# Antibody substitutions against phosphoheptose isomerase

Target, phosphoheptose isomerase: MKDLVRRQLALSIATMQAVHDSDEIHDTMVEIGRLTADAMRNGKKLLVAGNGGSAADAQHLVAEFVVRLTVNRPALRAIALTTDTSILTATGNDFGYDAVFSRQIEALGQEGDVFLGISTSGNSPNILLGMAEARRLGLTTIGFTGNGGGKMREACDYNVIIPSTTTMNIQESHLALEHIFCMIVERFTFGMDFDKAPQIVSE

Starting Fv, numbered sequentially along the heavy (H:) and light (L:) chains, with target residues left unprefixed: VH: EVQLVQSGAEVKKPGASVKVSCKASGYTYSNNYYHWVRQAPGQGLEWMGRININTGSTNYAQKFQGRVTMTRDTSISTAYMELSRLRSDDTAVYYCARRFLEYWGQGTLVTVSS VL: QSVLTQPPSVSEAPRQRVTISCSGSSSNLGEHYIHWYQQLPGKAPKLLIYYDDERPAGVSDRFSGSKSGTSASLAISGLQSEDEADYYCAAENAKTLDVVFGGGTKLTVL

Predicted structure:
């Protein structure tokens, strides 16, 4: 069983190394961070959605925006579309589960907002319908994917495509990049100097 | 509707370089890939590489590594492919294309002859 | 660095069905997406099938794609004279996004 642990960690490391070596991903991360910070300064918000483990990722990312990452700063406007069980169950029952994110984007999205959809396959129907609704309303669309990006490659304005076909390794990289995304957004929003050591605030 | 219009045919001598352009018209494409594919006379399609026109990042097929350079100018929605140290077996029609859509450029014939 | 093998030619009578195969070498195509292109004489290629079995808008449902193990197939039903063309499969690596084309298949409608 130790060999299983080592092999699985080696796969995680290999995936993260490929992400580390991708200038394309790095350039995309800086660009989506800049545009999201511009949205925040203009009173707009970030909407985040995903399924399964990526639903938890959506919630995790939003907490980093609303509460804090590692430094004190004002709250950033973000909503996870994965958490209201009344909306999810009613939409699923009345309109089908493909509509659970697009319905919320219709209700909450405003021109200039940002929608970030998380789908390891790039083909989740409810994320794709969310992307279509976001575009119709004038939101910027960002996809966090793997598996070559799937249909989200054409549905999103910006794509972060993890170079892996293994769902759990894709999700590990997504979470790392989500932390980094929050770091970039808060620094652009509030004029923070990235080169200064971050101050972790304790009680 | 997206259209891809390529530059005109070229005749080059061995050892020269050629630069083919591909201008997109239609809707904007943030974070989009353009591919370059060539086809020698009577032969099949050969992938040369791709460029992310939004970031400028490139990936080249191994056969062309070191001879091909793909660039873009976002202000005029144009991608470029430059092939250096031309040989007679580089005679081909060169296409730009968007993958997963039906839009290909019309092709650019490059003839390499002494 | 997969090599994609297609038959050099296939032929079939009008209104019949034909399949065109696309085989990987010894590798499983499970980590690749297969796309299919039609090329009429003197024309640029046209996308028929992407992501193994999806049709883009405007492509007739007479065209269908499938993938199993180390091979993929394009099927054309109700053959018409205007289906005479060269057909290419392409494999896109889902990790790297690198592309390899098959050698092409000339379809003749008898």
């Amino acid at each position: 069983m130790k060999d299983l642990v080592r092999r699985q960690l080696a796969l995680s490391i290999a995936t993260m190394q490929a992400v580390h070596d991708s200038d394309e991903i790095h350039d995309t991360m800086v660009e989506i961070g800049r545009l999201t910070a511009d949205a925040m300064r203009n009173g707009k918000k970030l909407l985040v959605a995903g399924n399964g483990g990526s639903a938890a990722d959506a919630q995790h990312l939003v907490a980093e925006f609303v509460v804090r990452l590692t430094v004190n700063r004002p709250a950033l406007r973000a909503i996870a579309l994965t958490t209201d069980t009344s909306i999810l169950t009613a939409t699923g029952n009345d309109f089908g589960y493909d509509a659970v994110f697009s319905r919320q984007i219709e209700a909450l999205g405003q021109e200039g907002d940002v929608f970030l959809g998380i789908s390891t396959s790039g083909n989740s129907p409810n994320i794709l319908l969310g992307m279509a609704e976001a575009r119709r309303l004038g939101l910027t669309t960002i996809g966090f994917t793997g598996n070559g990006g799937g249909k989200m490659r054409e549905a999103c304005d910006y794509n972060v495509i993890i170079p892996s076909t293994t769902t759990m390794n894709i999700q590990e990289s997504h979470l790392a990049l989500e932390h980094i995304f929050c770091m970039i957004v808060e620094r652009f929003t509030f004029g923070m100097d990235f080169d200064k050591a971050p101050q972790i605030v304790s009680e | 509707e997206v259209q891809l219009v390529q530059s005109g045919a070229e005749v080059k001598k061995p050892g020269a370089s050629v630069k083919v352009s591909c201008k997109a018209s239609g809707y904007t494409y943030s974070n989009n890939y353009y591919h370059w594919v060539r086809q020698a006379p009577g032969q099949g399609l050969e992938w040369m590489g791709r460029i992310n026109i939004n970031t400028g990042s490139t990936n080249y097929a191994q056969k062309f590594q070191g001879r091909v350079t793909m660039t873009r100018d976002t202000s005029i929605s144009t991608a470029y492919m430059e092939l250096s140290r031309l040989r007679s077996d580089d005679t081909a029609v060169y296409y730009c294309a968007r993958r997963f859509l039906e839009y290909w450029g019309q092709g650019t014939l490059v003839t390499v002859s002494s | 660095q997969s090599v994609l093998t297609q038959p050099p030619s296939v032929s079939e009578a009008p209104r019949q069905r034909v399949t065109i195969s696309c085989s990987g070498s010894s590798s499983n195509l499970g980590e690749h997406y297969i796309h299919w292109y039609q090329q009429l004489p003197g024309k640029a290629p046209k996308l028929l099938i992407y992501y193994d079995d999806e049709r883009p808008a405007g492509v007739s449902d007479r065209f269908s794609g499938s993938k199993s193990g180390t091979s993929a197939s394009l099927a054309i039903s109700g053959l018409q004279s205007e289906d005479e063309a060269d057909y290419y499969c392409a494999a896109e690596n889902a990790k790297t996004l690198d592309v390899v084309f098959g050698g092409g298949t000339k379809l003749t409608v008898l």

All structures and binding outcomes here are computed predictions rather than measurements.

## Trial 1: H:R98N/H:F100W/L:E54V

In CDR-H3, H:Arg98 has no stable target contact and H:Phe100 rests against Arg153. In CDR-L2, L:Glu54 forms a salt bridge with Lys151.

Predicted affinity is much lower, and the starting design stays. The antibody binds in a different pose, with H:Trp100 on Arg153 and Ile161 and L:Val54 on Asn147. The lost salt bridge and larger ring are both plausible causes.

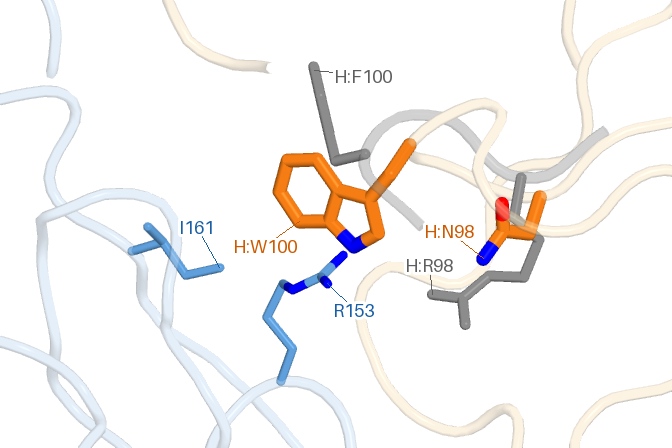
H:F100W/H:R98N near Arg153 and Ile161, with the old binder overlaid on the new pose (old side chains gray, new orange, target blue). The close-ups each come from a single predicted structure, whose polar contacts are dashed; the text counts only contacts that most of the models share.

## Trial 2: H:N32Q/H:R99K/L:A94K

H:Asn32 in CDR-H1 makes no lasting contact, and H:Arg99 grazes Glu154. L:Ala94 in CDR-L3 touches Asn147 and shares a backbone hydrogen bond with Gly148.

Predicted binding is stronger, making this the best design so far. H:Gln32 hydrogen-bonds to Asn159's backbone and side chain, H:Lys99 packs against Glu154, and L:Lys94 adds Thr165 to alanine's contacts. Any of these may contribute.

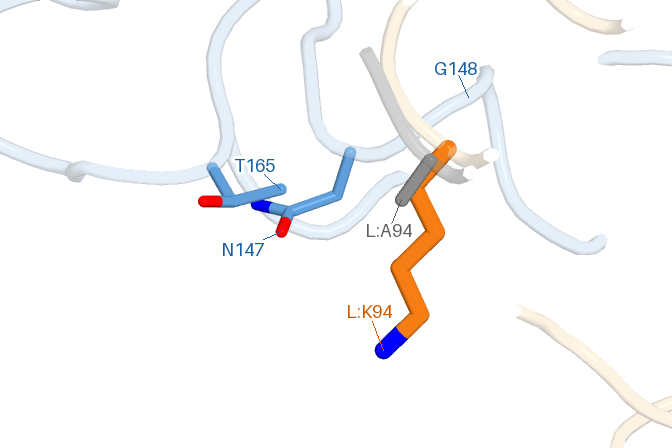
L:A94K with Asn147, Gly148 and Thr165.

## Trial 3: H:K99Y/L:Y33Q/L:Y50N

H:Lys99 lies against Glu154, which the framework residue L:Tyr50 brushes. L:Tyr33 in CDR-L1 hydrogen-bonds to Asn147's backbone.

The set is predicted to be damaging and is dropped. H:Tyr99 still meets Glu154, but L:Gln33 only skims the target and L:Asn50 loses touch. Glutamine probably cannot match tyrosine's reach, and removing a positive charge beside Glu154 may also hurt.

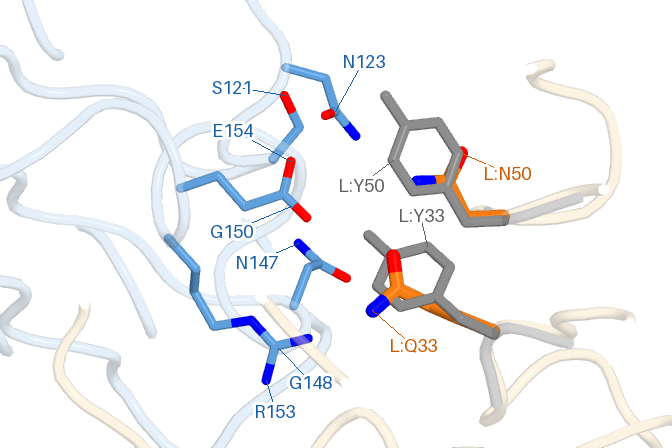
L:Y33Q/L:Y50N near Asn147, Gly148, Gly150, Arg153 and Glu154.

## Trial 4: H:S30T/H:N31G

In CDR-H1, H:Ser30 lightly touches Arg135, Cys156 and Asp157, while H:Asn31 grazes Glu154.

Predicted affinity is higher, and both substitutions are carried forward. The new residues also make only glancing contacts, so these do not explain the gain. Glycine may let the loop settle more comfortably.

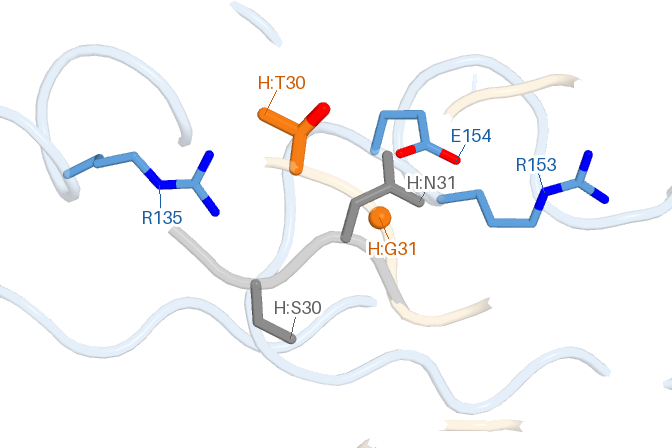
H:S30T/H:N31G near Arg135, Arg153 and Glu154, with the old binder overlaid on the new pose.

## Trial 5: H:G31N/H:I53F/H:K99R

H:Gly31 skims Arg153 and Glu154, H:Ile53 in CDR-H2 has no stable contact, and H:Lys99 packs against Glu154.

Predicted binding is weaker, so the trial 4 design stays. H:Asn31 hydrogen-bonds to Asp157's backbone, H:Arg99 gains a salt bridge to Glu154, and H:Phe53 remains unengaged. However, H:Gln32 loses its hold on Asn159, which may outweigh the new bonds.

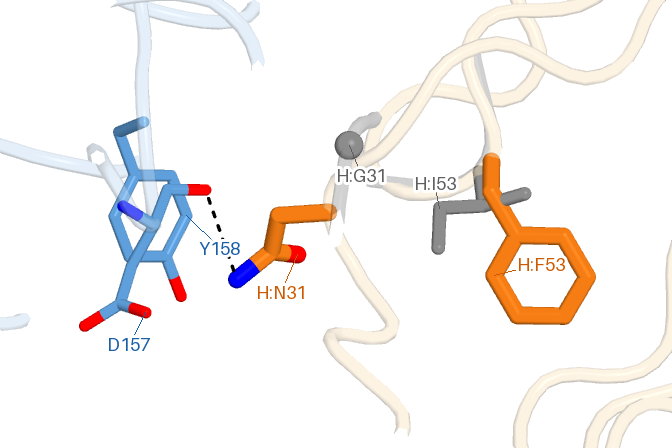
H:G31N/H:I53F near Asp157 and Tyr158, with the old binder overlaid on the new pose.

## Trial 6: H:Y29P/H:N54R/H:T55V

H:Tyr29 has no regular target partner. In CDR-H2, H:Asn54 hydrogen-bonds to Asp157's backbone and touches Tyr158, while H:Thr55 rests on Asp27.

The combination is predicted to be advantageous and becomes the best design so far. H:Arg54 keeps asparagine's contacts and adds a salt bridge to Asp157, while H:Val55 spans Asp27 and Glu31 on a target helix. H:Pro29 stays out of contact. Nearby, H:Gly31 gains a backbone hydrogen bond with Cys156, and H:Ser57 bonds to Asp27. Charge pairing and a closer fit probably both help.

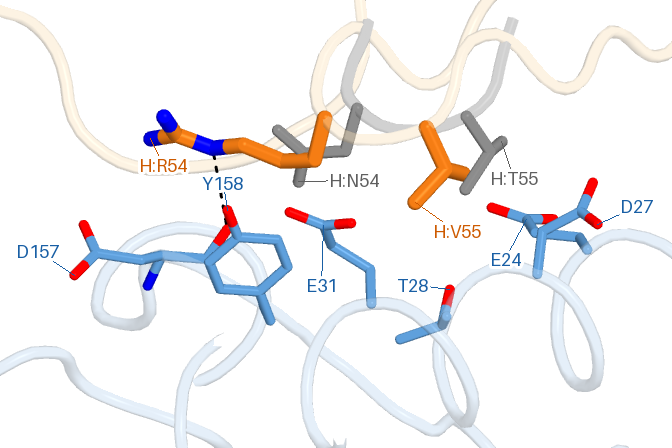
H:N54R/H:T55V with Asp27, Glu31, Asp157 and Tyr158.

## Trial 7: H:V55Q/H:N59K/L:E31Q

H:Val55 packs against Asp27 and Glu31. H:Asn59 in CDR-H2 grazes Glu24, and L:Glu31 in CDR-L1 grazes Thr165.

Predicted affinity falls, and the substitutions are discarded. H:Gln55 hydrogen-bonds to Thr28 and Glu24's backbone, L:Gln31 bonds to Thr165, and H:Lys59 finds no partner. Meanwhile CDR-H1 loses its bonds to the Cys156 and Asn159 backbones, perhaps the greater cost.

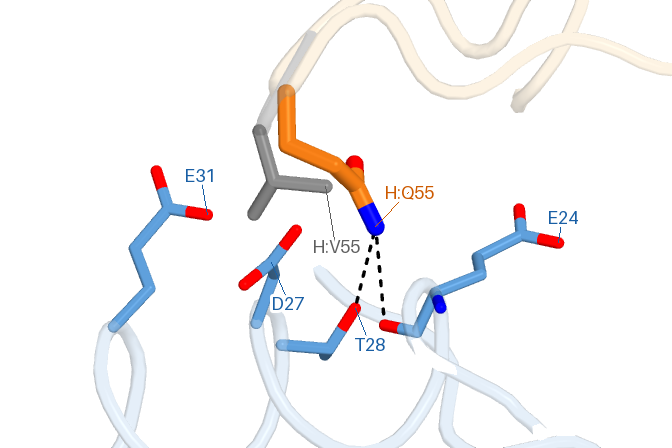
H:V55Q with Glu24, Asp27, Thr28 and Glu31.

## Trial 8: L:L29F/L:E54D/L:K95I

L:Leu29 makes no stable contact, L:Glu54 pairs with Lys151, and L:Lys95 in CDR-L3 lies against Pro163 and Ser164.

These substitutions are predicted to be tolerated, but the trial 6 design stays. L:Asp54 preserves the salt bridge, L:Ile95 preserves the packing, and L:Phe29 remains unengaged. Some heavy-chain contacts slip, including H:Phe100 on Arg153, without evident cost.

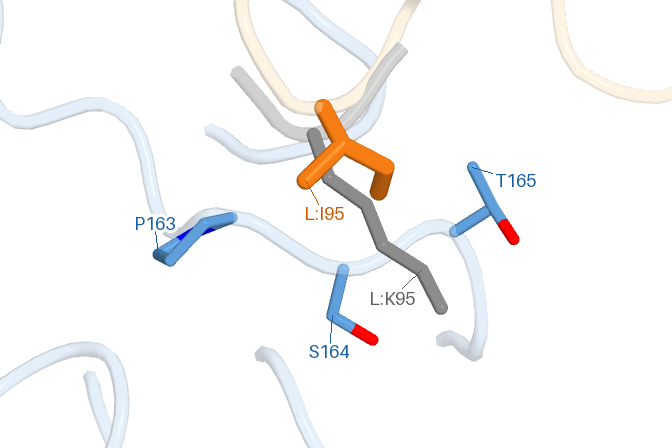
L:K95I beside Pro163, Ser164 and Thr165.

## Trial 9: L:E54D/L:K95I/L:V99I

The substitutions at the Lys151 salt bridge and the Pro163–Ser164 patch return, joined by one at L:Val99, a CDR-L3 residue without steady contact.

Predicted binding is about the same, and none is kept. L:Asp54 and L:Ile95 again preserve the contacts, while L:Ile99 adds none. Lys151 seems to accept either acidic side chain.

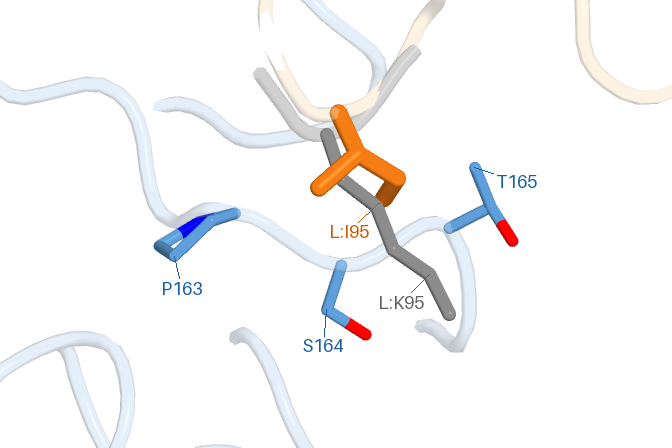
L:K95I with Pro163, Ser164 and Thr165.

## Trial 10: L:N93S/L:K95I

In CDR-L3, L:Asn93 has no lasting contact, while L:Lys95 touches Pro163 and Ser164.

Predicted affinity is essentially unchanged, so the best design so far stands. L:Ser93 stays unengaged and L:Ile95 covers the same patch, suggesting that lysine contributes through its hydrocarbon portion more than its charge.

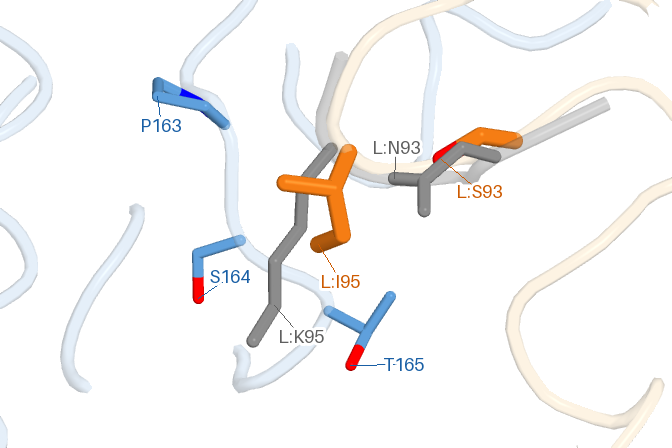
L:K95I/L:N93S near Pro163, Ser164 and Thr165.

## Trial 11: H:G31N/H:N52G/L:L97Y

H:Gly31 shares a backbone hydrogen bond with Cys156, H:Asn52 in CDR-H2 hydrogen-bonds to Glu24, and L:Leu97 in CDR-L3 rests on Gly148.

Predicted binding is far weaker, and the set is dropped. The pose shifts, H:Gly52 lets go of Glu24, and L:Tyr97 extends to Arg153. H:Asn31 bonds to Asn159's backbone while H:Gln32 loses that bond and H:Thr30 loses its contacts. As in trial 5, asparagine at H:31 may unsettle its neighbors.

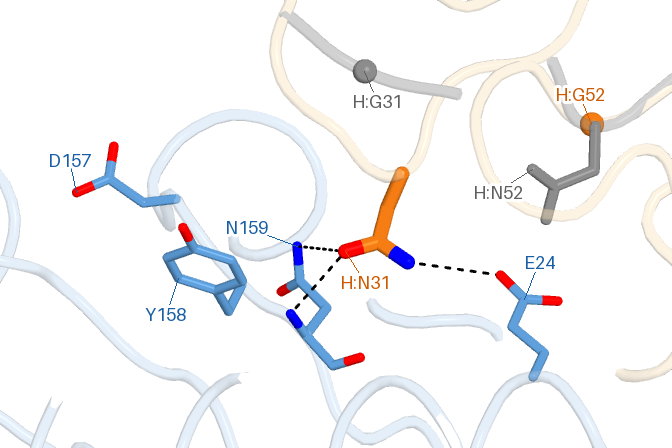
H:G31N/H:N52G near Glu24, Asp157, Tyr158 and Asn159, with the old binder overlaid on the new pose.

## Trial 12: H:V55S/L:E31M/L:K95R

H:Val55 sits against Asp27 and Glu31, L:Glu31 brushes Thr165, and L:Lys95 covers Pro163 and Ser164.

Predicted affinity is lower, leaving the best design so far in place. L:Met31 packs against Thr165 and L:Arg95 keeps lysine's contacts, but H:Ser55 only skims Glu24 and Asp27. Lost packing on this helix is the likeliest cause.

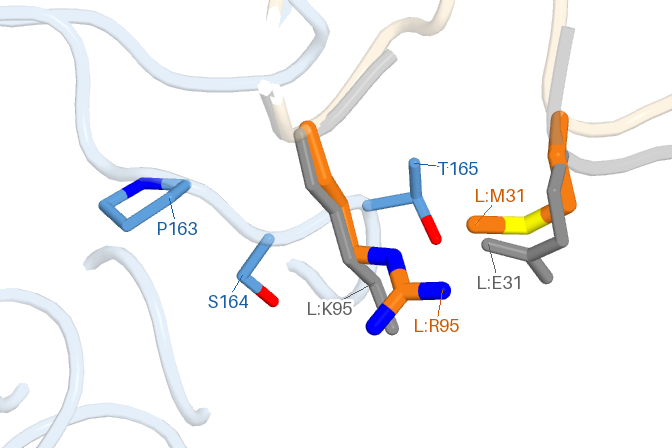
L:K95R/L:E31M with Pro163, Ser164 and Thr165.

## Trial 13: H:T30S/H:Q32N

H:Thr30 touches Arg135 and hydrogen-bonds to Glu154's backbone. H:Gln32 bonds to Asn159's backbone and side chain.

The pair is predicted to be neutral and is not adopted. H:Ser30 loses Arg135 but keeps the Glu154 bond, while H:Asn32 holds Asn159 and adds Asp157's backbone. In this setting, hydrogen bonding appears to matter more than side-chain size.

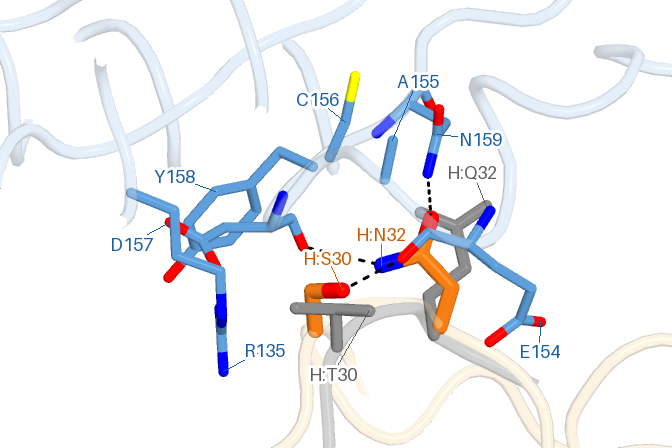
H:Q32N/H:T30S with Arg135, Glu154, Asp157 and Asn159.

## Trial 14: H:N52D/H:V55I/H:N59R

H:Asn52 hydrogen-bonds to Glu24, which H:Asn59 grazes, and H:Val55 packs against Asp27 and Glu31.

The set is predicted to be damaging and is discarded. H:Ile55 extends its packing to Thr28 and Tyr158, but H:Asp52 puts a negative charge beside Glu24, and H:Arg59 finds no partner. Repulsion probably contributes, as may CDR-H1's lost bonds to the Cys156 and Asn159 backbones.

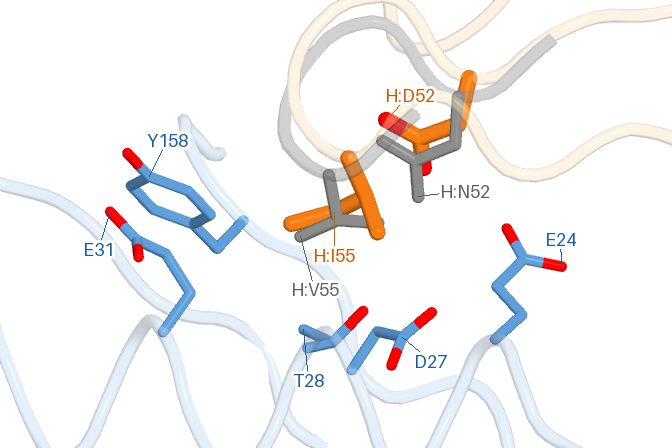
H:V55I/H:N52D with Glu24, Asp27, Thr28, Glu31 and Tyr158.

## What the target wants

The best design overall comes from trial 6 and carries H:Y29P/H:S30T/H:N31G/H:N32Q/H:N54R/H:T55V/H:R99K/L:A94K. Its interface is modelled with confidence, and its predicted binding is far stronger than the starting design's.

Final sequence: VH: EVQLVQSGAEVKKPGASVKVSCKASGYTPTGQYYHWVRQAPGQGLEWMGRINIRVGSTNYAQKFQGRVTMTRDTSISTAYMELSRLRSDDTAVYYCARKFLEYWGQGTLVTVSS VL: QSVLTQPPSVSEAPRQRVTISCSGSSSNLGEHYIHWYQQLPGKAPKLLIYYDDERPAGVSDRFSGSKSGTSASLAISGLQSEDEADYYCAAENKKTLDVVFGGGTKLTVL

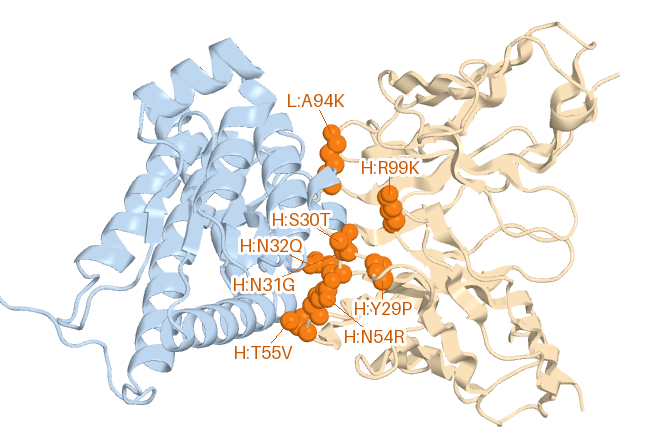
The final complex, with the target pale blue, the binder pale orange and side chains that differ from the start as orange spheres.

Because substitutions came in groups, individual preferences are inferred. The predictions favor a CDR-H1 that hydrogen-bonds along the target backbone from Glu154 to Asn159, with threonine or serine at H:30, glycine at H:31 and an amide at H:32.

Facing the acidic residues, they favor neutral hydrogen-bond donors for Glu24 (H:Tyr33 and H:Asn52), H:Arg54 for Asp157, H:Lys99 beside Glu154 and compact H:Val55 against the helix. The basic residues suit acidic partners: glutamate or aspartate at L:54 for Lys151, and L:Glu92 for Arg153, which H:Phe100 also covers. L:Tyr33, L:Tyr51 and L:Lys94 hold the backbone from Asn147 to Gly150, while L:95 accepts lysine or isoleucine.

The predictions argue against an acid or glycine at H:52, serine or glutamine at H:55, removing the acid at L:54 or the tyrosine at L:33, and new contacts that come at the expense of CDR-H1's bonds to the target backbone.